Designing a minibinder for acyl carrier protein

The surface to be covered is a patch of helices and adjoining loops on acyl carrier protein from Hyphomicrobiales. The binder is a helical protein of 93 residues.

Target sequence: MPVADGPGSSRALNFSSCPANCRAGTARNPRTGAPVELYDQIVEVIAKEGMVEADKITPDATIESLDLKSIDIVMILTAIEEKFDVYIPMDGAFQEAKTIQDLVDALAAHIKKEKS

Starting binder: SPRIALITIGYGLATYPGDKKARRSLEKVVKKFSEEELEKLFEETRKDLEEKLRRMLKMGKMSEEKAERMSKMLEIKFEMIKEIKKEVEAENN

All structures here are computed, and every gain or loss in binding is a prediction rather than a measurement. Each variant is built on the running best and compared with it, beginning with the starting binder. Changes are always made in the binder.

Does the variant with tryptophan in place of Tyr16 and tyrosine in place of Ser25 bind less well than the starting binder? Prediction: yes, less well. Both changes add aromatic bulk, in a loop and in helix 2 respectively. Neither design settles into a reliable pose, so contacts cannot explain the loss.

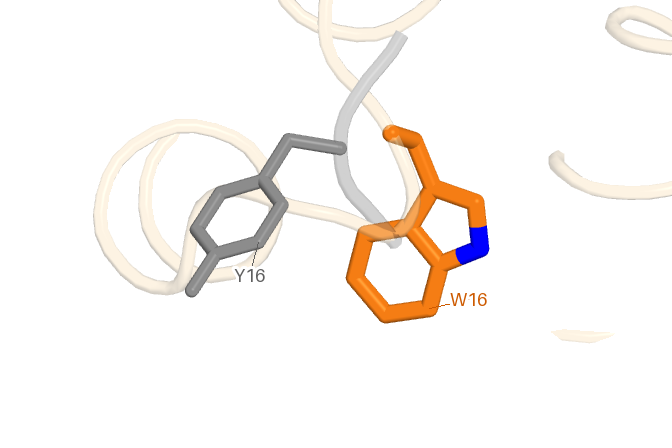
Tryptophan in place of Tyr16, with the old binder laid onto the new pose and no target residue near enough to draw; close-ups show old side chains gray, new ones orange and target residues blue. The close-ups each come from a single predicted structure, whose polar contacts are dashed; the description keeps to bonds found in a majority of the models.

Do histidine in place of Gly12 and tyrosine in place of Met70 raise binding? Prediction: they don't; binding is about flat. Helices 1 and 4 each gain a ring, but the binder's placement remains uncertain, and the starting design stays.

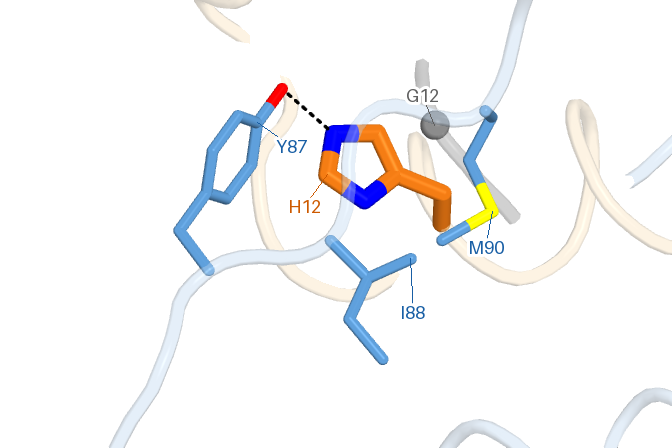
Histidine in place of Gly12, with the target's Tyr87, Ile88 and Met90.

Is this binder improved by phenylalanine in place of Thr8 and valine in place of Gly12? Prediction: it appears not; binding worsens. Helix 1 becomes bulkier and greasier, but with no trustworthy pose the cause is unclear.

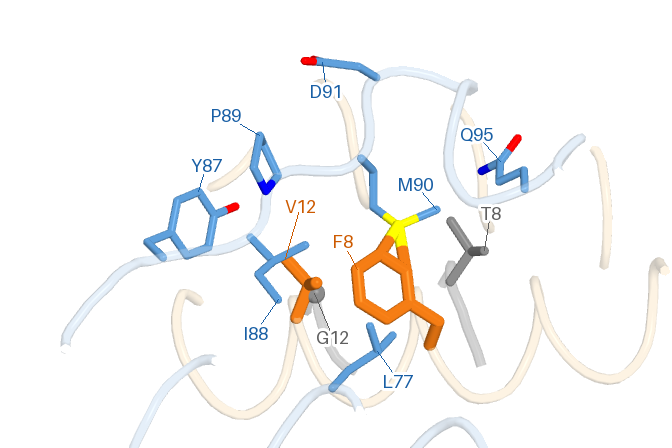
Phenylalanine in place of Thr8 and valine in place of Gly12, with target residues including Leu77, Tyr87 and Met90.

Could you assess whether lysine in place of Tyr11, isoleucine in place of Asp19 and arginine in place of Lys52 make a better or a worse binder? Prediction: neither; it stays comparable. A pose does emerge. Lys11 forms a salt bridge with the target's Glu81 and a hydrogen bond to its Ile88 backbone. Arg52 pairs with the target's Glu49 and Asp72 and lies against Met51, Ile71 and Met75, while Ile19 finds no lasting partner. These plausible contacts bring no net gain, and the changes are dropped.

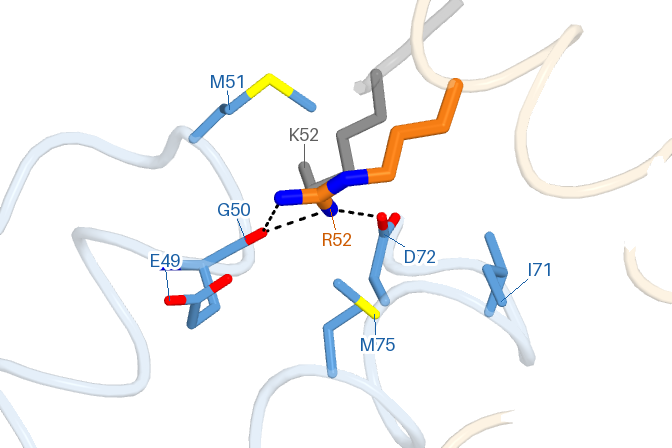
Arginine in place of Lys52, with target residues including Glu49, Met51 and Asp72.

With valine in place of Thr8, threonine in place of Ile9 and histidine in place of Gly12, does the binder hold the target less or more avidly? Prediction: more avidly. Where the start had no settled pose, helix 1 now docks. Val8 rests on the target's Ile73 and Met90, Thr9 hydrogen-bonds to its Gln95, and His12 hydrogen-bonds to its Tyr87 while packing against that ring and Met90. This mix seems suited to a greasy patch with polar edges, though His12 brought no gain earlier alongside Tyr70. All three changes carry forward.

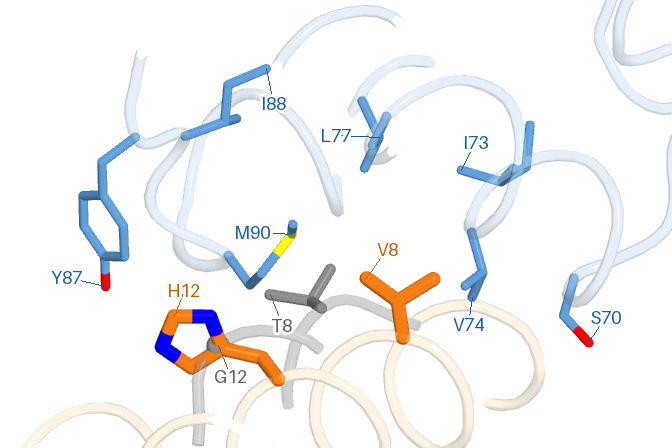
Valine in place of Thr8 and histidine in place of Gly12, with target residues including Ile73, Tyr87 and Met90.

Does the variant with glutamate in place of Lys72 and arginine in place of Lys82 bind less well than the running best? Prediction: no, it binds better. Neither helix 4 position touches the target consistently, before or after, so any effect is presumably indirect, perhaps through overall charge. Both changes are kept.

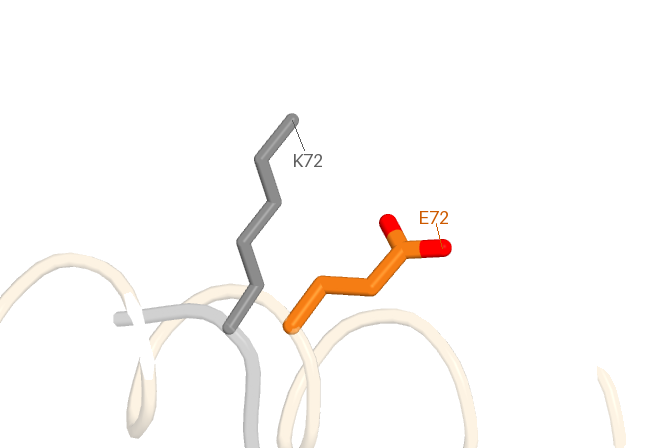
Glutamate in place of Lys72, with no target residue near enough to draw.

Say whether isoleucine in place of Val8 raises binding. Prediction: it doesn't; it lowers it. In this comparison valine leans on the target's Ile73, whereas isoleucine also reaches Val74, Leu77 and Met90. Touching more is not necessarily fitting better: the extra carbon may crowd helix 1 against the target. Val8 stays.

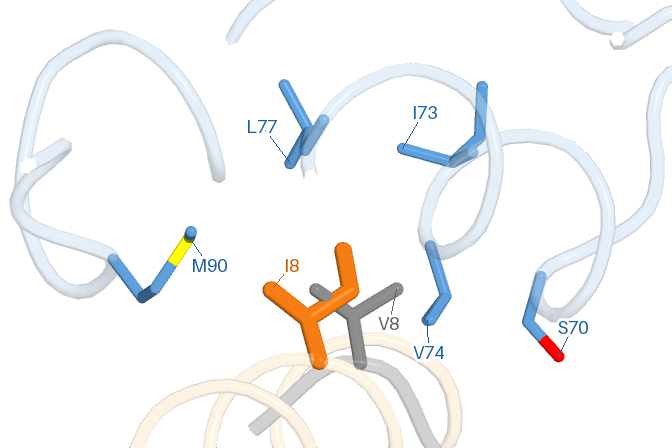
Isoleucine in place of Val8, with target residues including Ile73, Val74, Leu77 and Met90.

Is this binder improved by serine in place of His12? Prediction: it appears not; binding worsens. Serine preserves the hydrogen bond to the target's Tyr87 but gives up the packing against Tyr87 and Met90, and the binder's Thr45 loses touch with the target's Ile71. The histidine ring thus seems to supply something a hydrogen bond alone cannot.

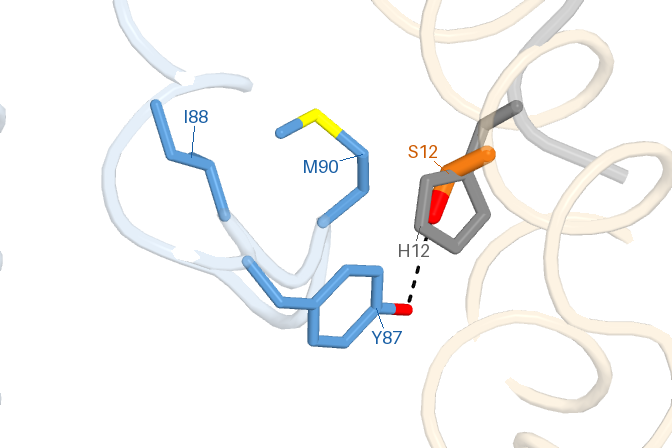
Serine in place of His12, with the target's Tyr87, Ile88 and Met90.

Would you judge whether alanine in place of Lys77 makes a better or a worse binder? Prediction: a better binder. Neither side chain holds on to the target. Elsewhere, the binder's Lys66 gains a salt bridge to the target's Glu82, and its Tyr11 leaves the target's Ile71. Alanine favors helices and may help helix 4 settle a little differently. It joins the running best.

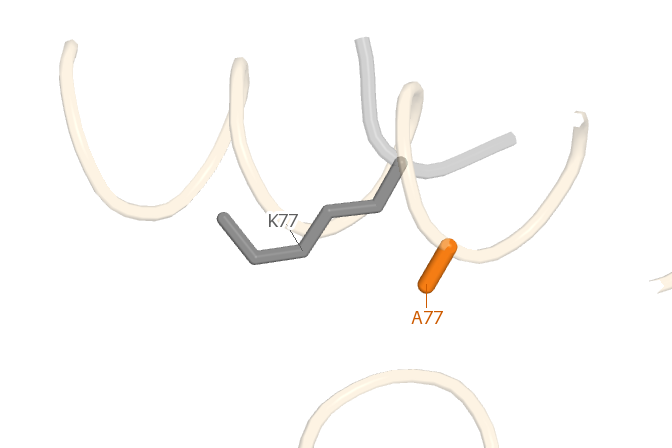
Alanine in place of Lys77, with no target residue near enough to draw.

Does the variant with serine in place of His12 and tryptophan in place of Met56 bind less or more avidly than the running best? Prediction: less avidly. On helix 3, tryptophan extends methionine's contact with the target's Met75 to Glu49 and Met51. Ser12, however, keeps only the target's Met90 and loses Tyr87 altogether. Since serine was unfavorable alone, tryptophan's own effect remains unknown.

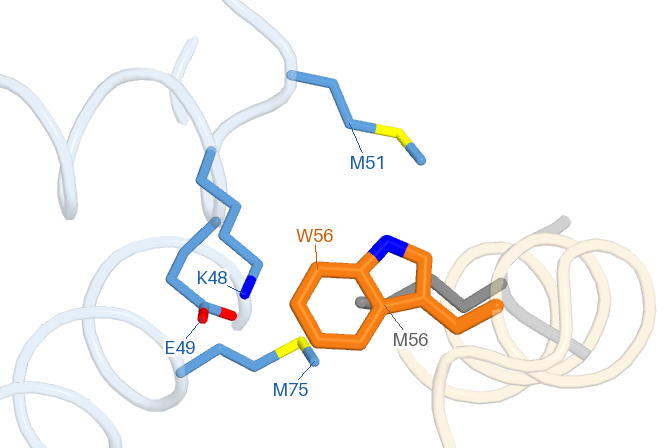
Tryptophan in place of Met56, with the target's Lys48, Glu49, Met51 and Met75.

Does the variant with tyrosine in place of Met70 and phenylalanine in place of Leu74 bind less well than the running best? Prediction: no, it binds better. Position 70 keeps the target's Met75 and adds Thr78, while position 74 keeps its Ile71 and adds Val74. Broad rings plausibly cover this hydrophobic helix face more fully. The binder's Lys52 also gains the target's Ile71, its Met56 shifts from Met75 to Met51, and its Ile4 leaves Ile73. The changes are kept as a pair, with neither singled out.

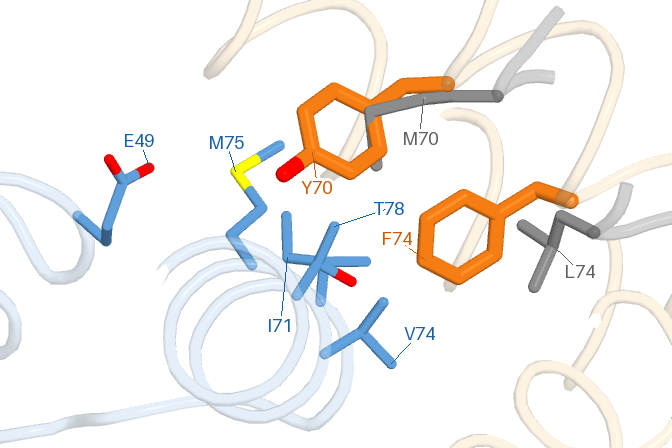
Tyrosine in place of Met70 and phenylalanine in place of Leu74, with target residues including Ile71, Val74, Met75 and Thr78.

Do glutamine in place of Lys21 and alanine in place of Ser25 raise binding? Prediction: they don't; binding is roughly flat. Lysine's salt bridge to the target's Asp91 disappears, both new helix 2 residues merely graze the target, and the binder's Thr9 picks up the target's Met90. That salt bridge may be worth little, as is common for exposed ones. The running best is unchanged.

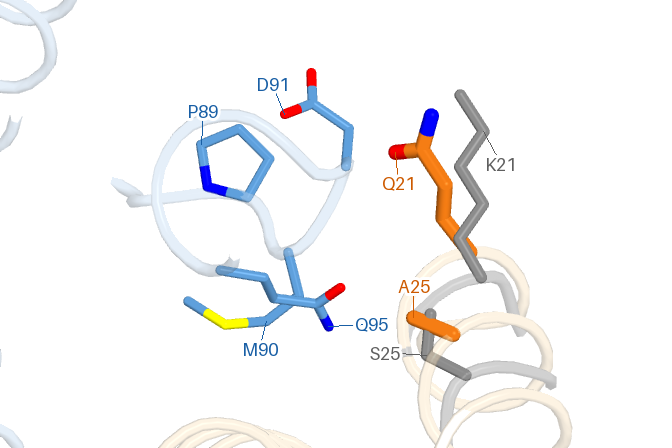
Glutamine in place of Lys21 and alanine in place of Ser25, with the target's Pro89, Met90, Asp91 and Gln95.

Is this binder improved by valine in place of His12 and serine in place of Phe74? Prediction: it appears not; binding worsens. Valine touches the target's Met90 but loses Tyr87, and its side chain cannot hydrogen-bond. Serine lets go of the target's Ile71 and Val74, and the binder's Lys52 also loses Ile71. Removing either ring could account for the drop.

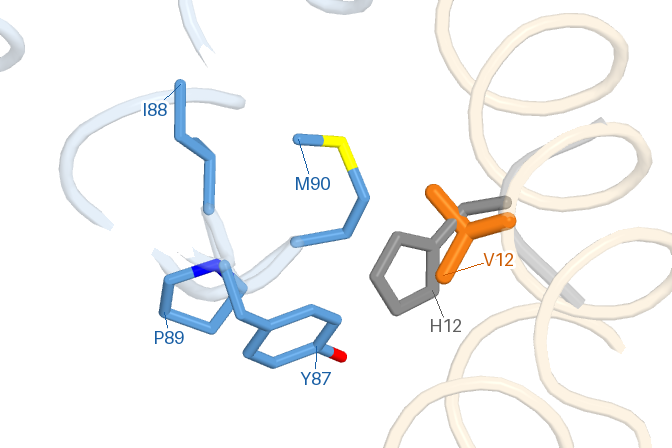
Valine in place of His12, with the target's Tyr87, Ile88, Pro89 and Met90.

Could you assess whether threonine in place of Ile7 and leucine in place of Lys61 make a better or a worse binder? Prediction: a better binder. Position 7 sits against the target's Ser70 either way, and loop position 61 still only brushes its Lys48. Removing a positive charge near that lysine might help, but the contacts show no clear cause. Both changes carry forward.

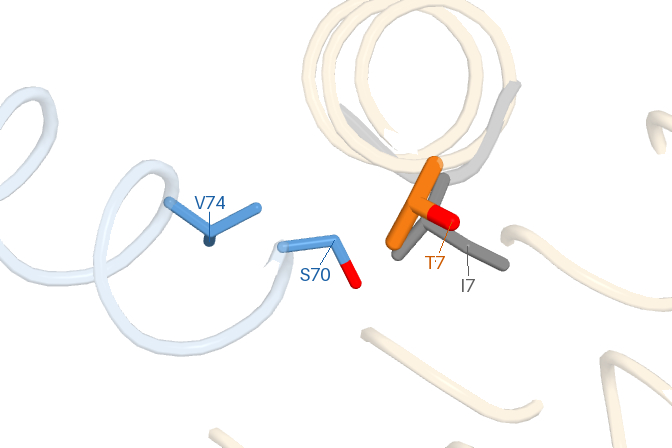
Threonine in place of Ile7, with the target's Ser70 and Val74.

With glutamine in place of Tyr11, glutamate in place of Leu53 and leucine in place of Phe74, does the binder hold the target less or more avidly? Prediction: far less avidly. Gln11 still meets the target's Val74, but Glu53 loses a faint contact with its Met75, and Leu74 leaves its Val74 and scarcely reaches Ile71. The binder's Lys52 comes off the target's Met51 and Ile71. A new hydrogen bond from Thr7 to the target's Ser70 apparently cannot offset the thinner hydrophobic cover.

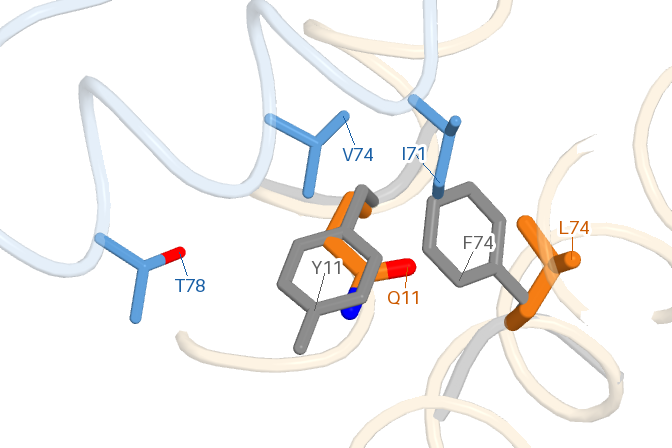
Glutamine in place of Tyr11 and leucine in place of Phe74, with the target's Ile71, Val74 and Thr78.

Does the variant with isoleucine in place of Thr7 and aspartate in place of Glu35 bind less well than the running best? Prediction: no, about as well. Position 7 stays on the target's Ser70, and position 35 has no steady partner. The binder's Val8 and Lys52 lose packing on the target's Met90 and Asp72 respectively, at no evident cost. Position 7 seems tolerant of either residue, and Thr7 stays.

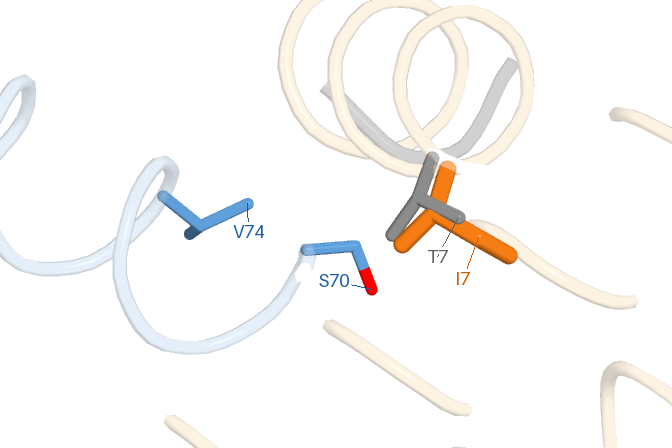
Isoleucine in place of Thr7, with the target's Ser70 and Val74.

Say whether glutamine in place of Ile4, glutamine in place of Lys66 and proline in place of Phe74 raise binding. Prediction: they don't; they lower it sharply. Gln4 trades packing on the target's Ser70 for a hydrogen bond to its Gln95 backbone, and Gln66 forfeits the salt bridge to its Glu82. Pro74 abandons the target's Ile71 and Val74 and may kink helix 4. The binder's Tyr11 gains the target's Ile71, but its Lys52 loses both Ile71 and Met51. The blame cannot be apportioned.

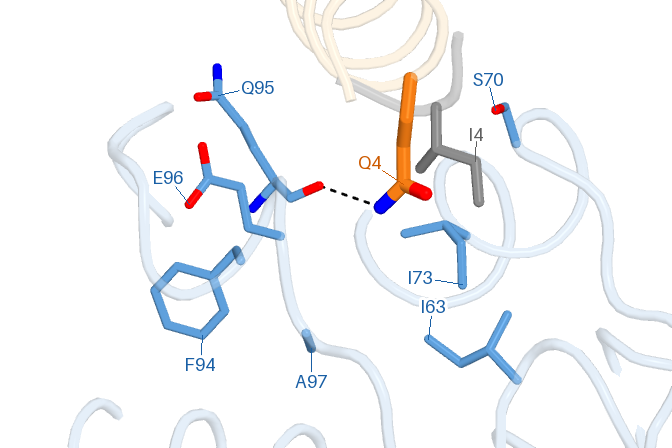
Glutamine in place of Ile4, with target residues including Ser70, Ile73 and Gln95.

Is this binder improved by methionine in place of Tyr11 and arginine in place of Leu53? Prediction: it appears not; binding worsens. Methionine keeps the target's Val74, while arginine loses leucine's light touch on its Met75. The binder's Val8 and Asp48 gain the target's Leu77 and Ile71 respectively, but Lys52 slips off Met51. Losing a rigid ring or putting a charge beside a greasy surface could each be responsible.

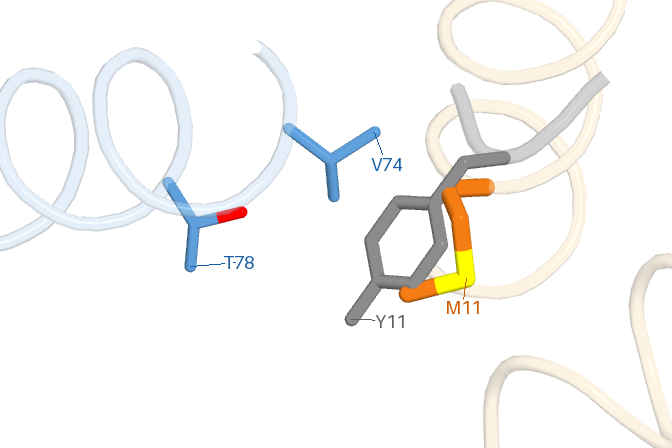
Methionine in place of Tyr11, with the target's Val74 and Thr78.

Would you judge whether proline in place of Tyr16 and methionine in place of Phe74 make a better or a worse binder? Prediction: a much worse binder. Proline removes the loop's packing on the target's Tyr87, and methionine loses its Val74 and only skims Ile71. The binder's Val8 and Leu53 gain the target's Val74 and Met75 respectively, but this seems poor compensation for the lost aromatic rings.

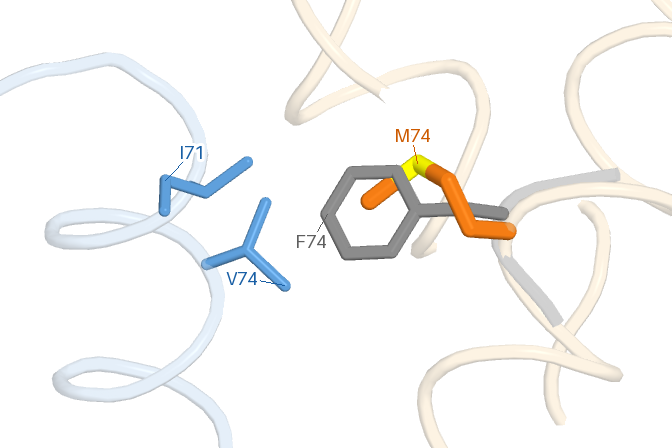
Methionine in place of Phe74, with the target's Ile71 and Val74.

The overall best is therefore the variant that introduced Thr7 and Leu61, which also carries Val8, Thr9, His12, Tyr70, Glu72, Phe74, Ala77 and Arg82. It is predicted to bind far better than the start, with a confidently modelled interface.

Final binder: SPRIALTVTGYHLATYPGDKKARRSLEKVVKKFSEEELEKLFEETRKDLEEKLRRMLKMGLMSEEKAERYSEMFEIAFEMIREIKKEVEAENN

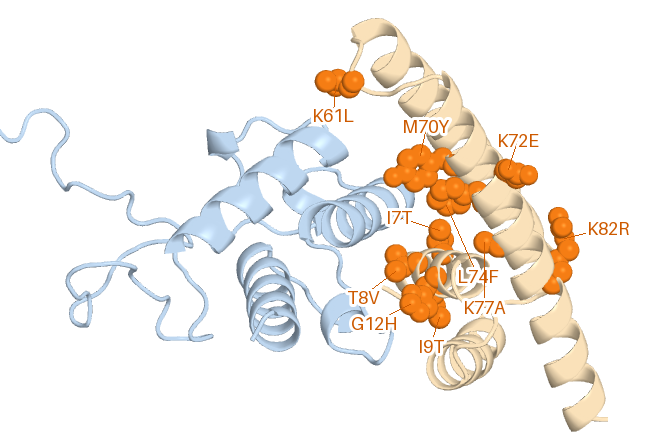
The final complex, with the target pale blue, the binder pale orange and side chains that differ from the start as orange spheres.

The predictions favor covering two neighboring areas of this target. Around its Ile73, Tyr87 and Met90, they favor a compact valine at binder position 8 and a histidine at 12 that both packs and hydrogen-bonds. The binder's Tyr16 and Asp19 also engage Tyr87, and Thr9 bonds to the target's Gln95. Across the target's Ile71, Val74, Met75 and Thr78, they favor aromatic side chains at binder positions 11, 70 and 74, though these were only changed alongside other residues. The binder's Lys52 and Lys66 meet the target's Asp72 and Glu82, with Lys52 and Met56 also covering its Met51.

The predictions disfavor enlarging Val8 or shrinking His12. Every variant that replaced Phe74 or put a charge at 53 also fared worse, always with other changes present. Added contacts alone are a poor guide, and positions that never touch the target can still shift the predicted binding.